Target, the disulphide bond corrector protein DsbC from Terriglobus (possibly one domain of it): MRKVLAALAVLLISTAGATAQRPGSVQWSASVKPSAHAGEYVVELHADVESGWHVYSAKQAPGGPLPLVIRVEQGAPFSLDGAITGSNPIQHHDASFNLDTEYFTGTFLLDVPVKSTTQGPGDVPLAVRFQMCSDTTCMPPRTIHLVAKVNAS

Starting design, a 67-residue minibinder: SEREEFLLMLIKYYKAFIKKYKNRLANGDYPSEEDKEFLEEVLEEHIAALKETLEELKEEREAEAAQ

Predicted complex (target, then binder):
Amino acid sequence: MRKVLAALAVLLISTAGATAQRPGSVQWSASVKPSAHAGEYVVELHADVESGWHVYSAKQAPGGPLPLVIRVEQGAPFSLDGAITGSNPIQHHDASFNLDTEYFTGTFLLDVPVKSTTQGPGDVPLAVRFQMCSDTTCMPPRTIHLVAKVNAS
Amino acid sequence: SEREEFLLMLIKYYKAFIKKYKNRLANGDYPSEEDKEFLEEVLEEHIAALKETLEELKEEREAEAAQ
């Protein structure tokens, strides 16, 4: 009655619902838009905001949420080269701050113009400080770090 | 200083949210056990952010006093 029972150890799939995405999540990514001019680039930031949550825009009234801030980080041969544009935020009454705020929901994009002193390929390091809330709950402001790759052409 | 004023504003902000979330937990103001656990995590994140911000304010004041 000796049988090889070693195959049963794989049942620990560990796919328990604990890996379910926590409320208050946002997925950020960065890419570089095609450019016809060496040394001038546009980094496109994409954000996918969890349903029921919103990310506050760069323009906010005093006493409201912290504004969205995007920086090109020091120590790389890239710098900000103009105003950040992209998706238009919506404005709505905000119970968390008891005033009208401007924010994004769902998927949105921001276009970050950058320039390079080397005109060559390289990594554009970005920091994004943002704050997000649902109708009932706010997260503390967070800073994330992204890299947009300018490929050799 | 503009930095000190910003840190003071953040401290007031975190304290207000901490009070709000503590009251919600104490009153059972959440729809499920999963939402309670999330609210507890959010509360702890705000407490940690307050603690960090208080330390930054102390450092800012010390730097200004050293000028």

The site on the target consists mostly of loops, including R22–P23, W53, G64–L66, S96–F97 and T136–P141, along with the strand residues R129 and Q131. The binder faces it with two helices. Every structure and outcome here is computed by a model, not measured in an assay. All substitutions are in the binder, and each variant is made from and compared with the running best, initially the starting design.

## Positions 1, 38 and 42

What does S1G/F38R/V42N do?

The modelled interface deteriorates sharply, and no reliable pose emerges. Loop residue S1 has no lasting target contact. On helix 2, however, F38 rests against the target's P23, W53, T137 and M139, and V42 shares T137 and M139. Putting a charge and an amide on this largely nonpolar patch is the likely problem.

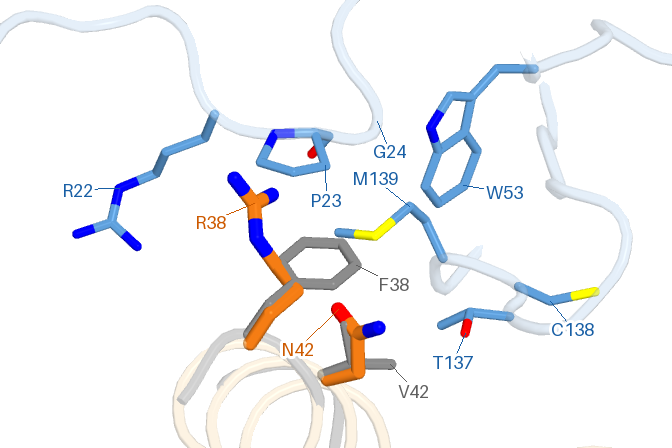
F38R/V42N overlaid on the earlier pose near target P23, W53, T137 and M139, with old side chains gray, new ones orange and target residues blue. Dashes in these pictures mark polar contacts in a single prediction; the description keeps to bonds found in a majority of the models.

## Positions 24 and 38

How does R24V/F38H fare?

It underperforms badly in silico, and the model cannot place it with confidence. On helix 1, R24 hydrogen-bonds to the target's T137 and T136 backbone, which a valine side chain cannot do. Histidine keeps a ring at 38 but is more polar. Either change could be responsible.

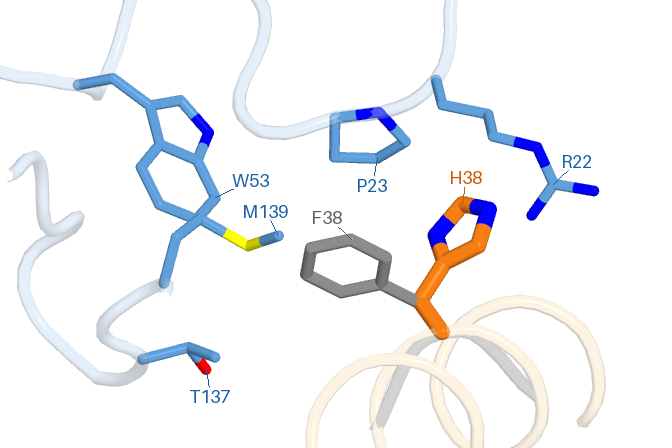
F38H overlaid on the earlier pose beside target P23, W53 and M139.

## Positions 38, 46 and 49

What follows from F38I/H46F/A49F?

The modelled interface improves greatly, making this the running best. I38 retains only the target's P23, but F46 adds C138 to histidine's contacts with M139 and P140. F49 lies against target P140 and R142, where alanine only grazed P140. Broader nonpolar cover of this loop plausibly outweighs the lost contacts at 38.

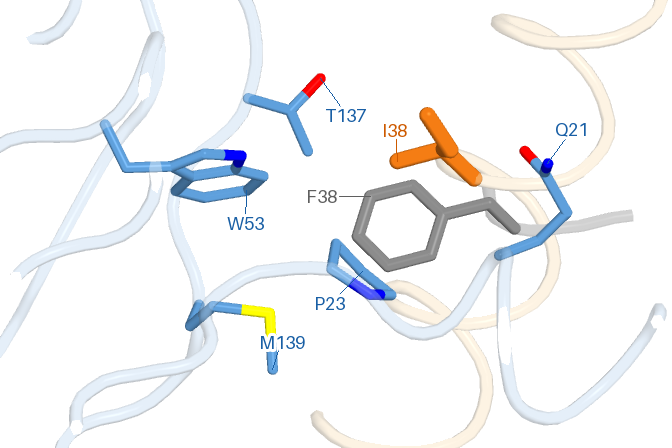
F38I with target P23, W53, T137 and M139.

## Positions 21 and 46

Does Y21W/F46V help or hurt?

By the model, it is far less likely to bind, and its pose is uncertain. Y21, on helix 1, touches the target's T137 and hydrogen-bonds to the C138 backbone. Tryptophan lacks its hydroxyl, while valine at 46 is probably too short to span target C138–P140.

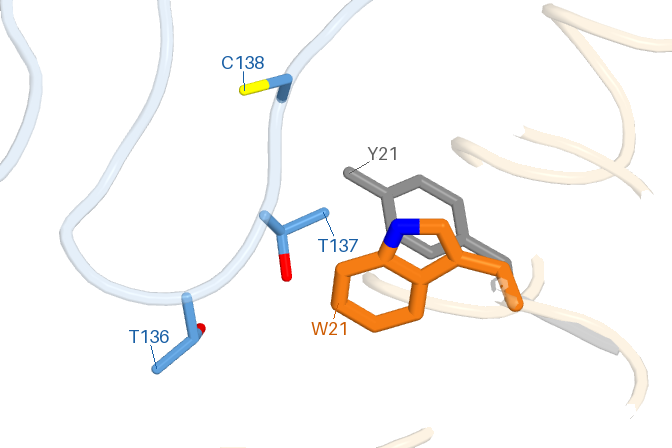
Y21W overlaid on the earlier pose beside target T136, T137 and C138.

## Positions 17 and 49

Where does F17W/F49M land?

It underperforms in silico. On helix 1, W17 keeps phenylalanine's contacts with the target's F97 and C138, while M49 keeps P140 but loses R142. Binder Y21 also stops leaning on target T137, so the larger ring may disturb its neighbour.

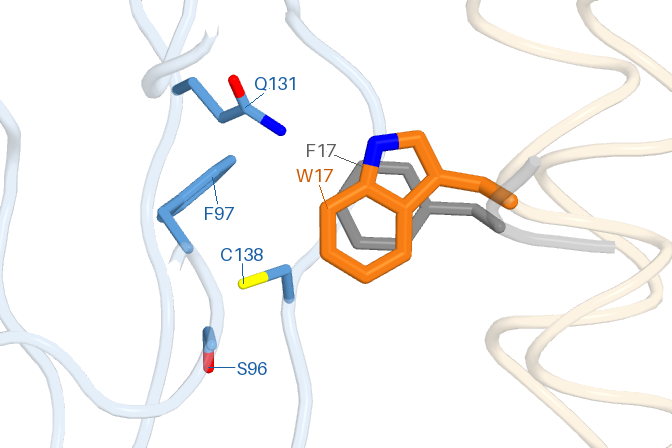
F17W near target F97, Q131 and C138.

## Positions 6, 21 and 49

What is the effect of F6V/Y21I/F49M?

The modelled interface deteriorates markedly. V6, early in helix 1, loses the target's R129. I21 gives up both T137 and the hydrogen bond to the C138 backbone, and M49 trades P140 and R142 for a slight brush with P141. Removing these rings appears to leave the binder short of reach.

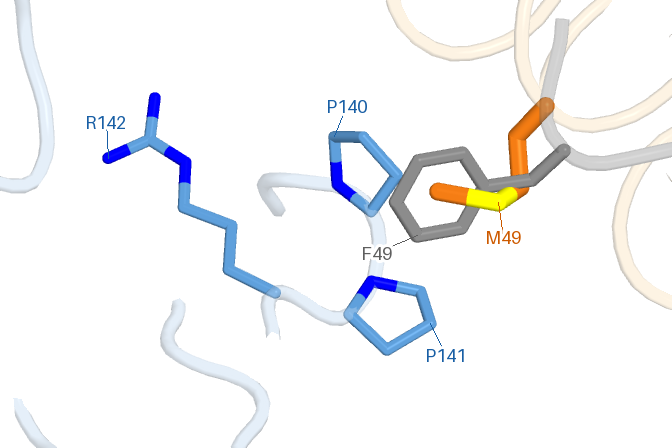
F49M beside target P140, P141 and R142.

## Positions 6, 34 and 41

How does F6N/E34I/E41Q compare?

This variant is less likely to bind, by the model. N6 loses the target's R129. On helix 2, I34 loses target Q21, while Q41 stays against P23. Binder F46 and F49 also slip off target C138 and R142, respectively, suggesting a generally looser fit.

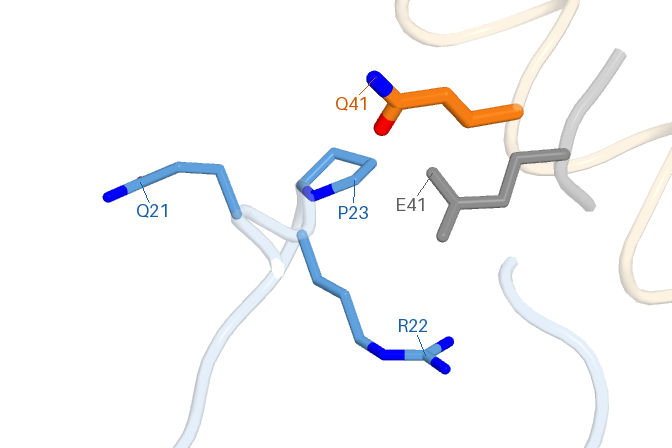
E41Q near target Q21, R22 and P23.

## Positions 13 and 46

What happens with Y13M/F46Y?

It outperforms the running best in silico and replaces it. On helix 1, M13 stays against the target's Q131 and P141, but gives up tyrosine's contacts with L66 and F97 and its hydrogen bonds to Q131 and the L66 backbone. Y46 keeps the ring's contacts with target C138–P140 and adds hydrogen bonds to the C138 and M139 backbone. These may drive the gain, though the pairing leaves that open.

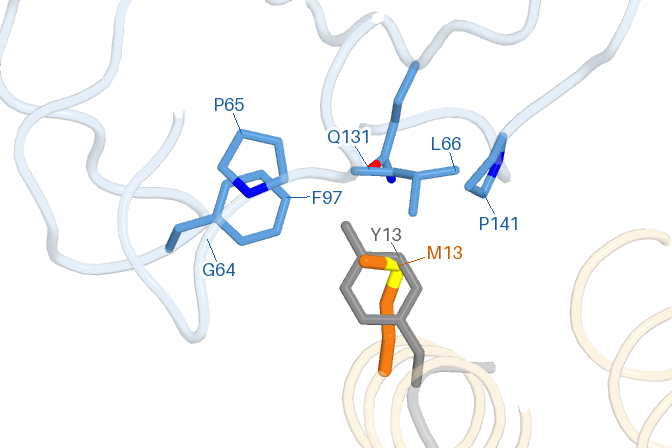
Y13M among target P65, L66, F97, Q131 and P141.

## Positions 17 and 45

What does F17N/E45K do?

The modelled interface deteriorates severely, leaving no dependable pose. Asparagine removes the ring lying against the target's F97 and C138. On helix 2, E45 forms salt bridges with target R22 and R142, so lysine would be expected to turn attraction into repulsion.

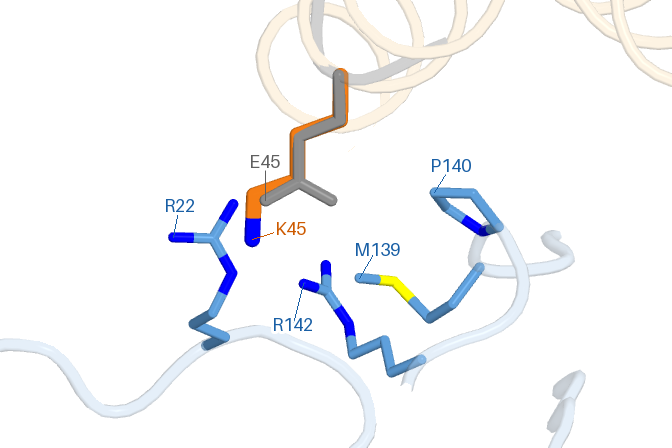
E45K overlaid on the earlier pose near target R22, P140 and R142.

## Positions 6 and 39

Is F6Y/L39Y a gain or a loss?

It is a large loss in silico. Y6 touches the target's L66 and R129 just as phenylalanine does. On helix 2, Y39 settles against target T136, where leucine only skimmed T137. These contacts do not explain the decline.

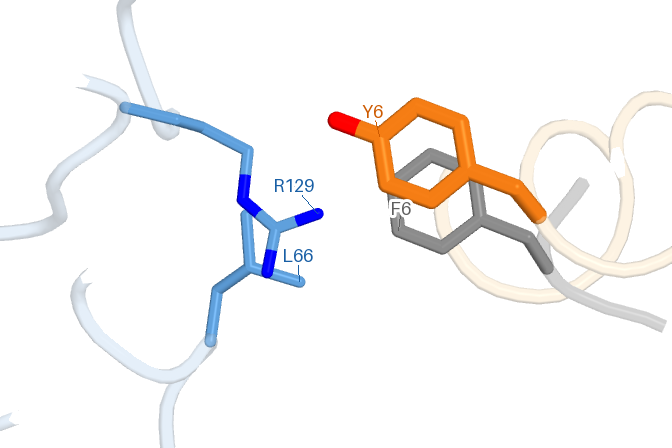
F6Y beside target L66 and R129.

## Position 38

How does I38F fare?

The modelled interface improves, and this becomes the running best. Isoleucine reaches only the target's P23, whereas phenylalanine also recovers W53, T137 and M139. This lone substitution suggests that a broad, flat ring fills the patch better, and that the earlier F38I/H46F/A49F gain came despite the isoleucine.

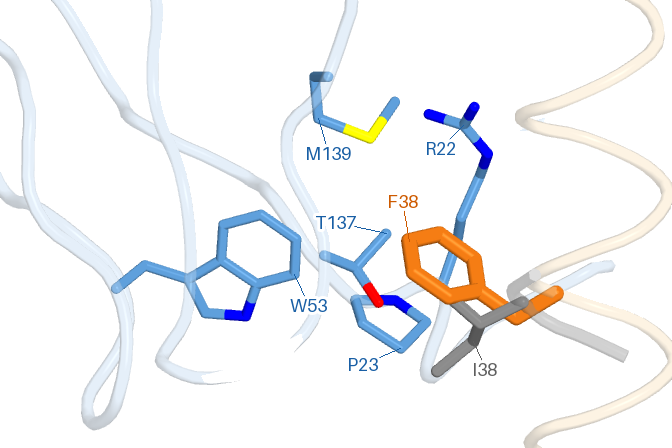
I38F among target P23, W53, T137 and M139.

## Position 49

What is the effect of F49W?

The modelled interface is essentially unchanged, so F49 stays. Both side chains rest on the target's P140, and the larger ring finds no further partner.

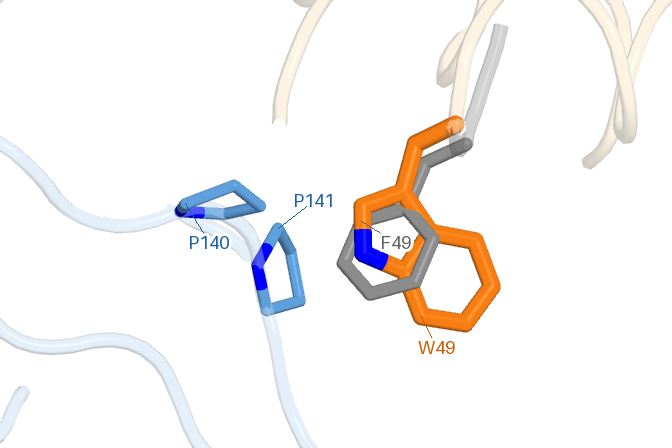
F49W beside target P140 and P141.

## Position 46

What follows from Y46M?

By the model, binding becomes much less likely. Methionine retains only the target's P140, losing both the contact and the backbone hydrogen bonds with C138 and M139. Contacts along helix 1 also rearrange. Nonpolar character alone seems insufficient here: tyrosine offers a broad ring and a hydroxyl together.

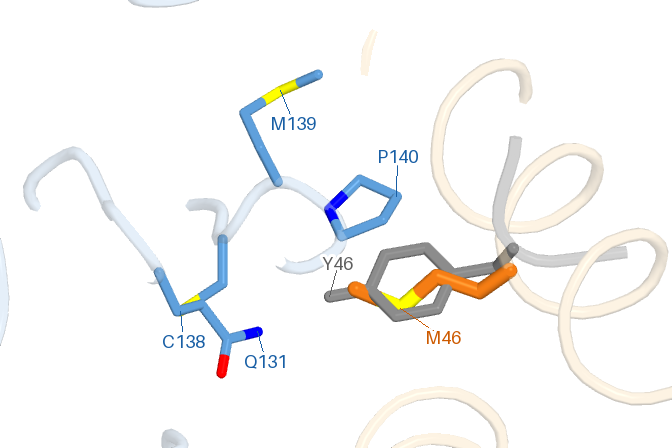
Y46M near target C138, M139 and P140.

## Position 49 again

How does F49K compare?

It performs about the same in silico, and F49 is retained. Lysine also lies against the target's P140, presumably through the hydrocarbon part of its side chain. An aromatic ring therefore appears optional here.

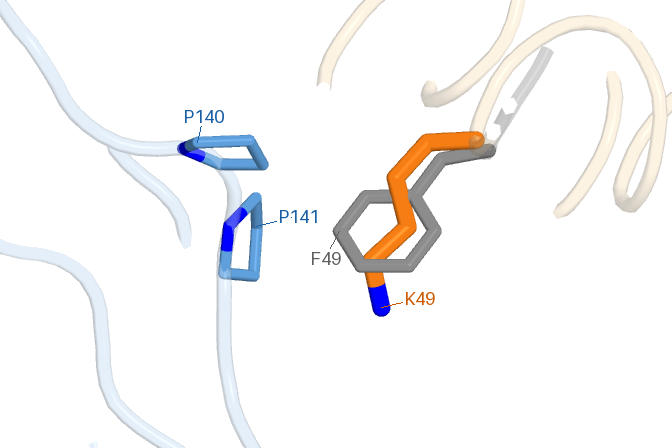
F49K beside target P140 and P141.

## Positions 10, 38 and 42

What does L10F/F38Y/V42I do?

It underperforms heavily in silico, with no trustworthy pose. L10, on helix 1, touches the target's L66, while F38 and V42 share target T137 and M139. Each replacement is larger, so crowding is plausible, as is a cost for burying the new hydroxyl at 38.

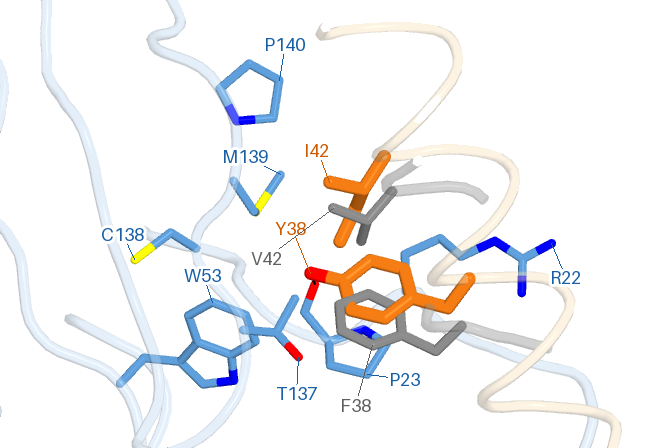
F38Y/V42I near target P23, W53, T137 and M139.

## Positions 42 and 45

Where does V42T/E45V land?

The modelled interface deteriorates steeply, and the binder's placement becomes uncertain. Threonine resembles valine in shape but brings a hydroxyl to the contact with the target's T137 and M139. V45 cannot form the salt bridge to target R22. Either could account for the decline.

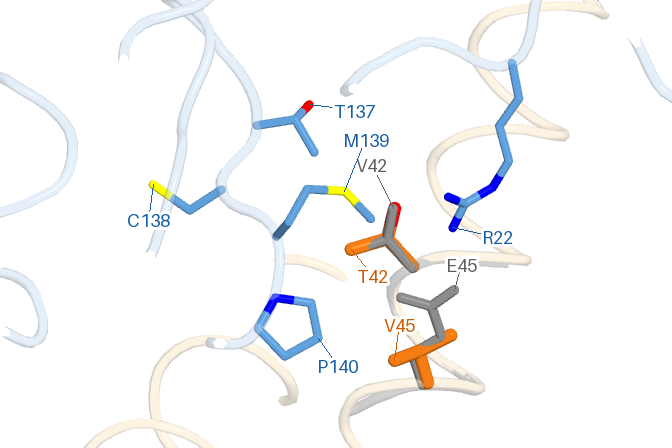
V42T/E45V overlaid on the earlier pose near target R22, T137 and M139.

## Positions 41, 42 and 48

What happens with E41K/V42N/A48K?

The variant is far less likely to bind, by the model. The pose shifts, and N42 hydrogen-bonds to the target's T137 and T136 backbone but loses M139. K41 meets target A18, where glutamate grazed R22, and position 48 on helix 2 has no lasting contact either way. The new hydrogen bonds apparently cannot compensate for the disturbed nonpolar fit.

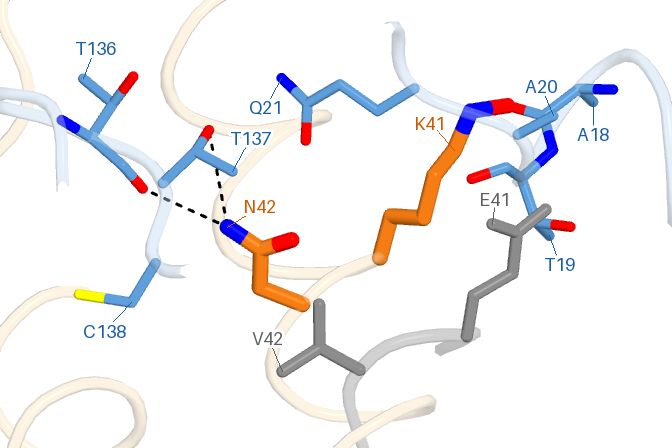
V42N/E41K near target A18, T136 and T137.

## Positions 14 and 24

How does Y14F/R24V fare?

It underperforms by a wide margin in silico. On helix 1, F14 sits against the target's P141, which tyrosine only brushes, but V24 loses the hydrogen bond to the T136 backbone. The pose shifts, and binder F6 leaves target L66. R24 may help hold the helix in place, although its effect is not isolated.

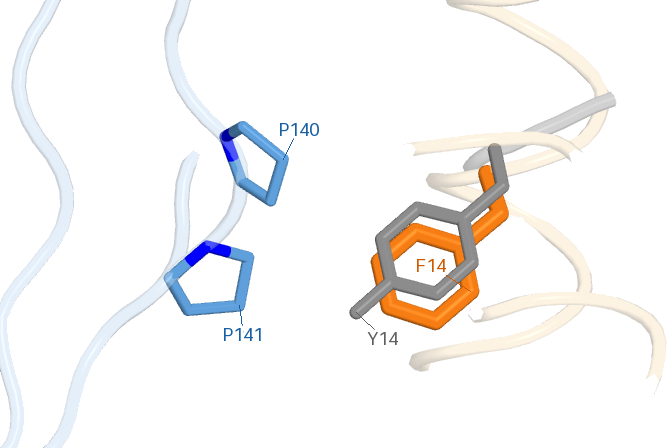
Y14F beside target P140 and P141.

## Positions 38 and 42

What is the effect of F38L/V42N?

The modelled interface deteriorates drastically, and the model settles on no clear pose. Leucine probably covers less of the target's P23, W53, T137 and M139 than phenylalanine does, while asparagine again puts a polar group where valine meets M139.

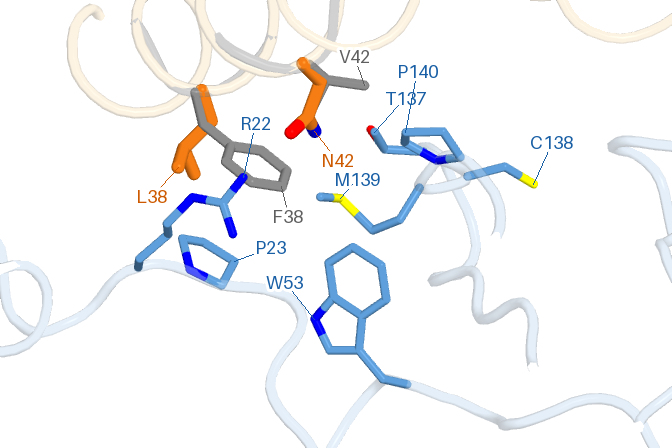
F38L/V42N overlaid on the earlier pose near target P23, W53, T137 and M139.

## The overall best

The best design comes from the I38F variant and differs from the start by Y13M/H46Y/A49F. It far outperforms the starting design in silico, and its interface is predicted with confidence.

Final sequence: SEREEFLLMLIKMYKAFIKKYKNRLANGDYPSEEDKEFLEEVLEEYIAFLKETLEELKEEREAEAAQ

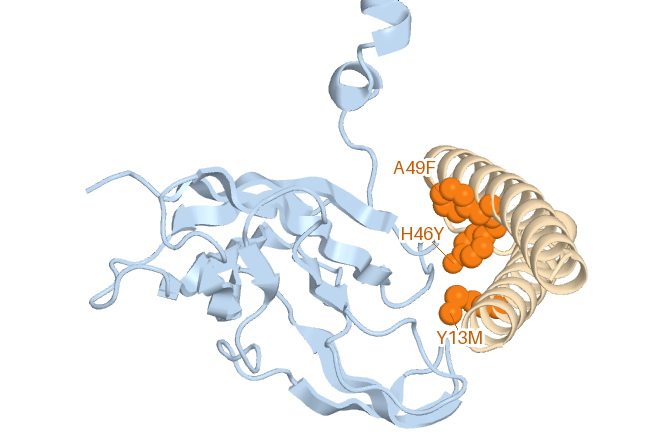
The final complex, with the target pale blue, the binder pale orange and side chains that differ from the start as orange spheres.

## What this target wants

The predictions favor close cover of the target's T136–P141 loop, combining nonpolar contact with hydrogen bonds to its backbone. Single substitutions give the clearest evidence. Binder position 46 prefers tyrosine to methionine along target C138–P140, and position 38 prefers phenylalanine to isoleucine across P23, W53, T137 and M139. Position 49 is permissive, with phenylalanine, tryptophan and lysine faring alike against target P140.

Other preferences rest on combined substitutions and are less certain. On helix 2, the predictions favor small, nonpolar V42 against the target's M139, and acidic E45 opposite its R22. On helix 1, they favor F17 against target F97 and C138, with Y21 and R24 hydrogen-bonding to the loop's backbone. Binder F6, M9 and L10 cover target L66, while M13 supplies flexible nonpolar contact with P65, Q131 and P141.

The predictions argue against polar replacements at binder positions 38 and 42, removing the charge at 24 or 45, and losing the rings at 6, 17, 21 or 46. Extra bulk is no safe alternative, since the variants that enlarge positions 10, 17, 21, 39 or 42 all underperform in silico.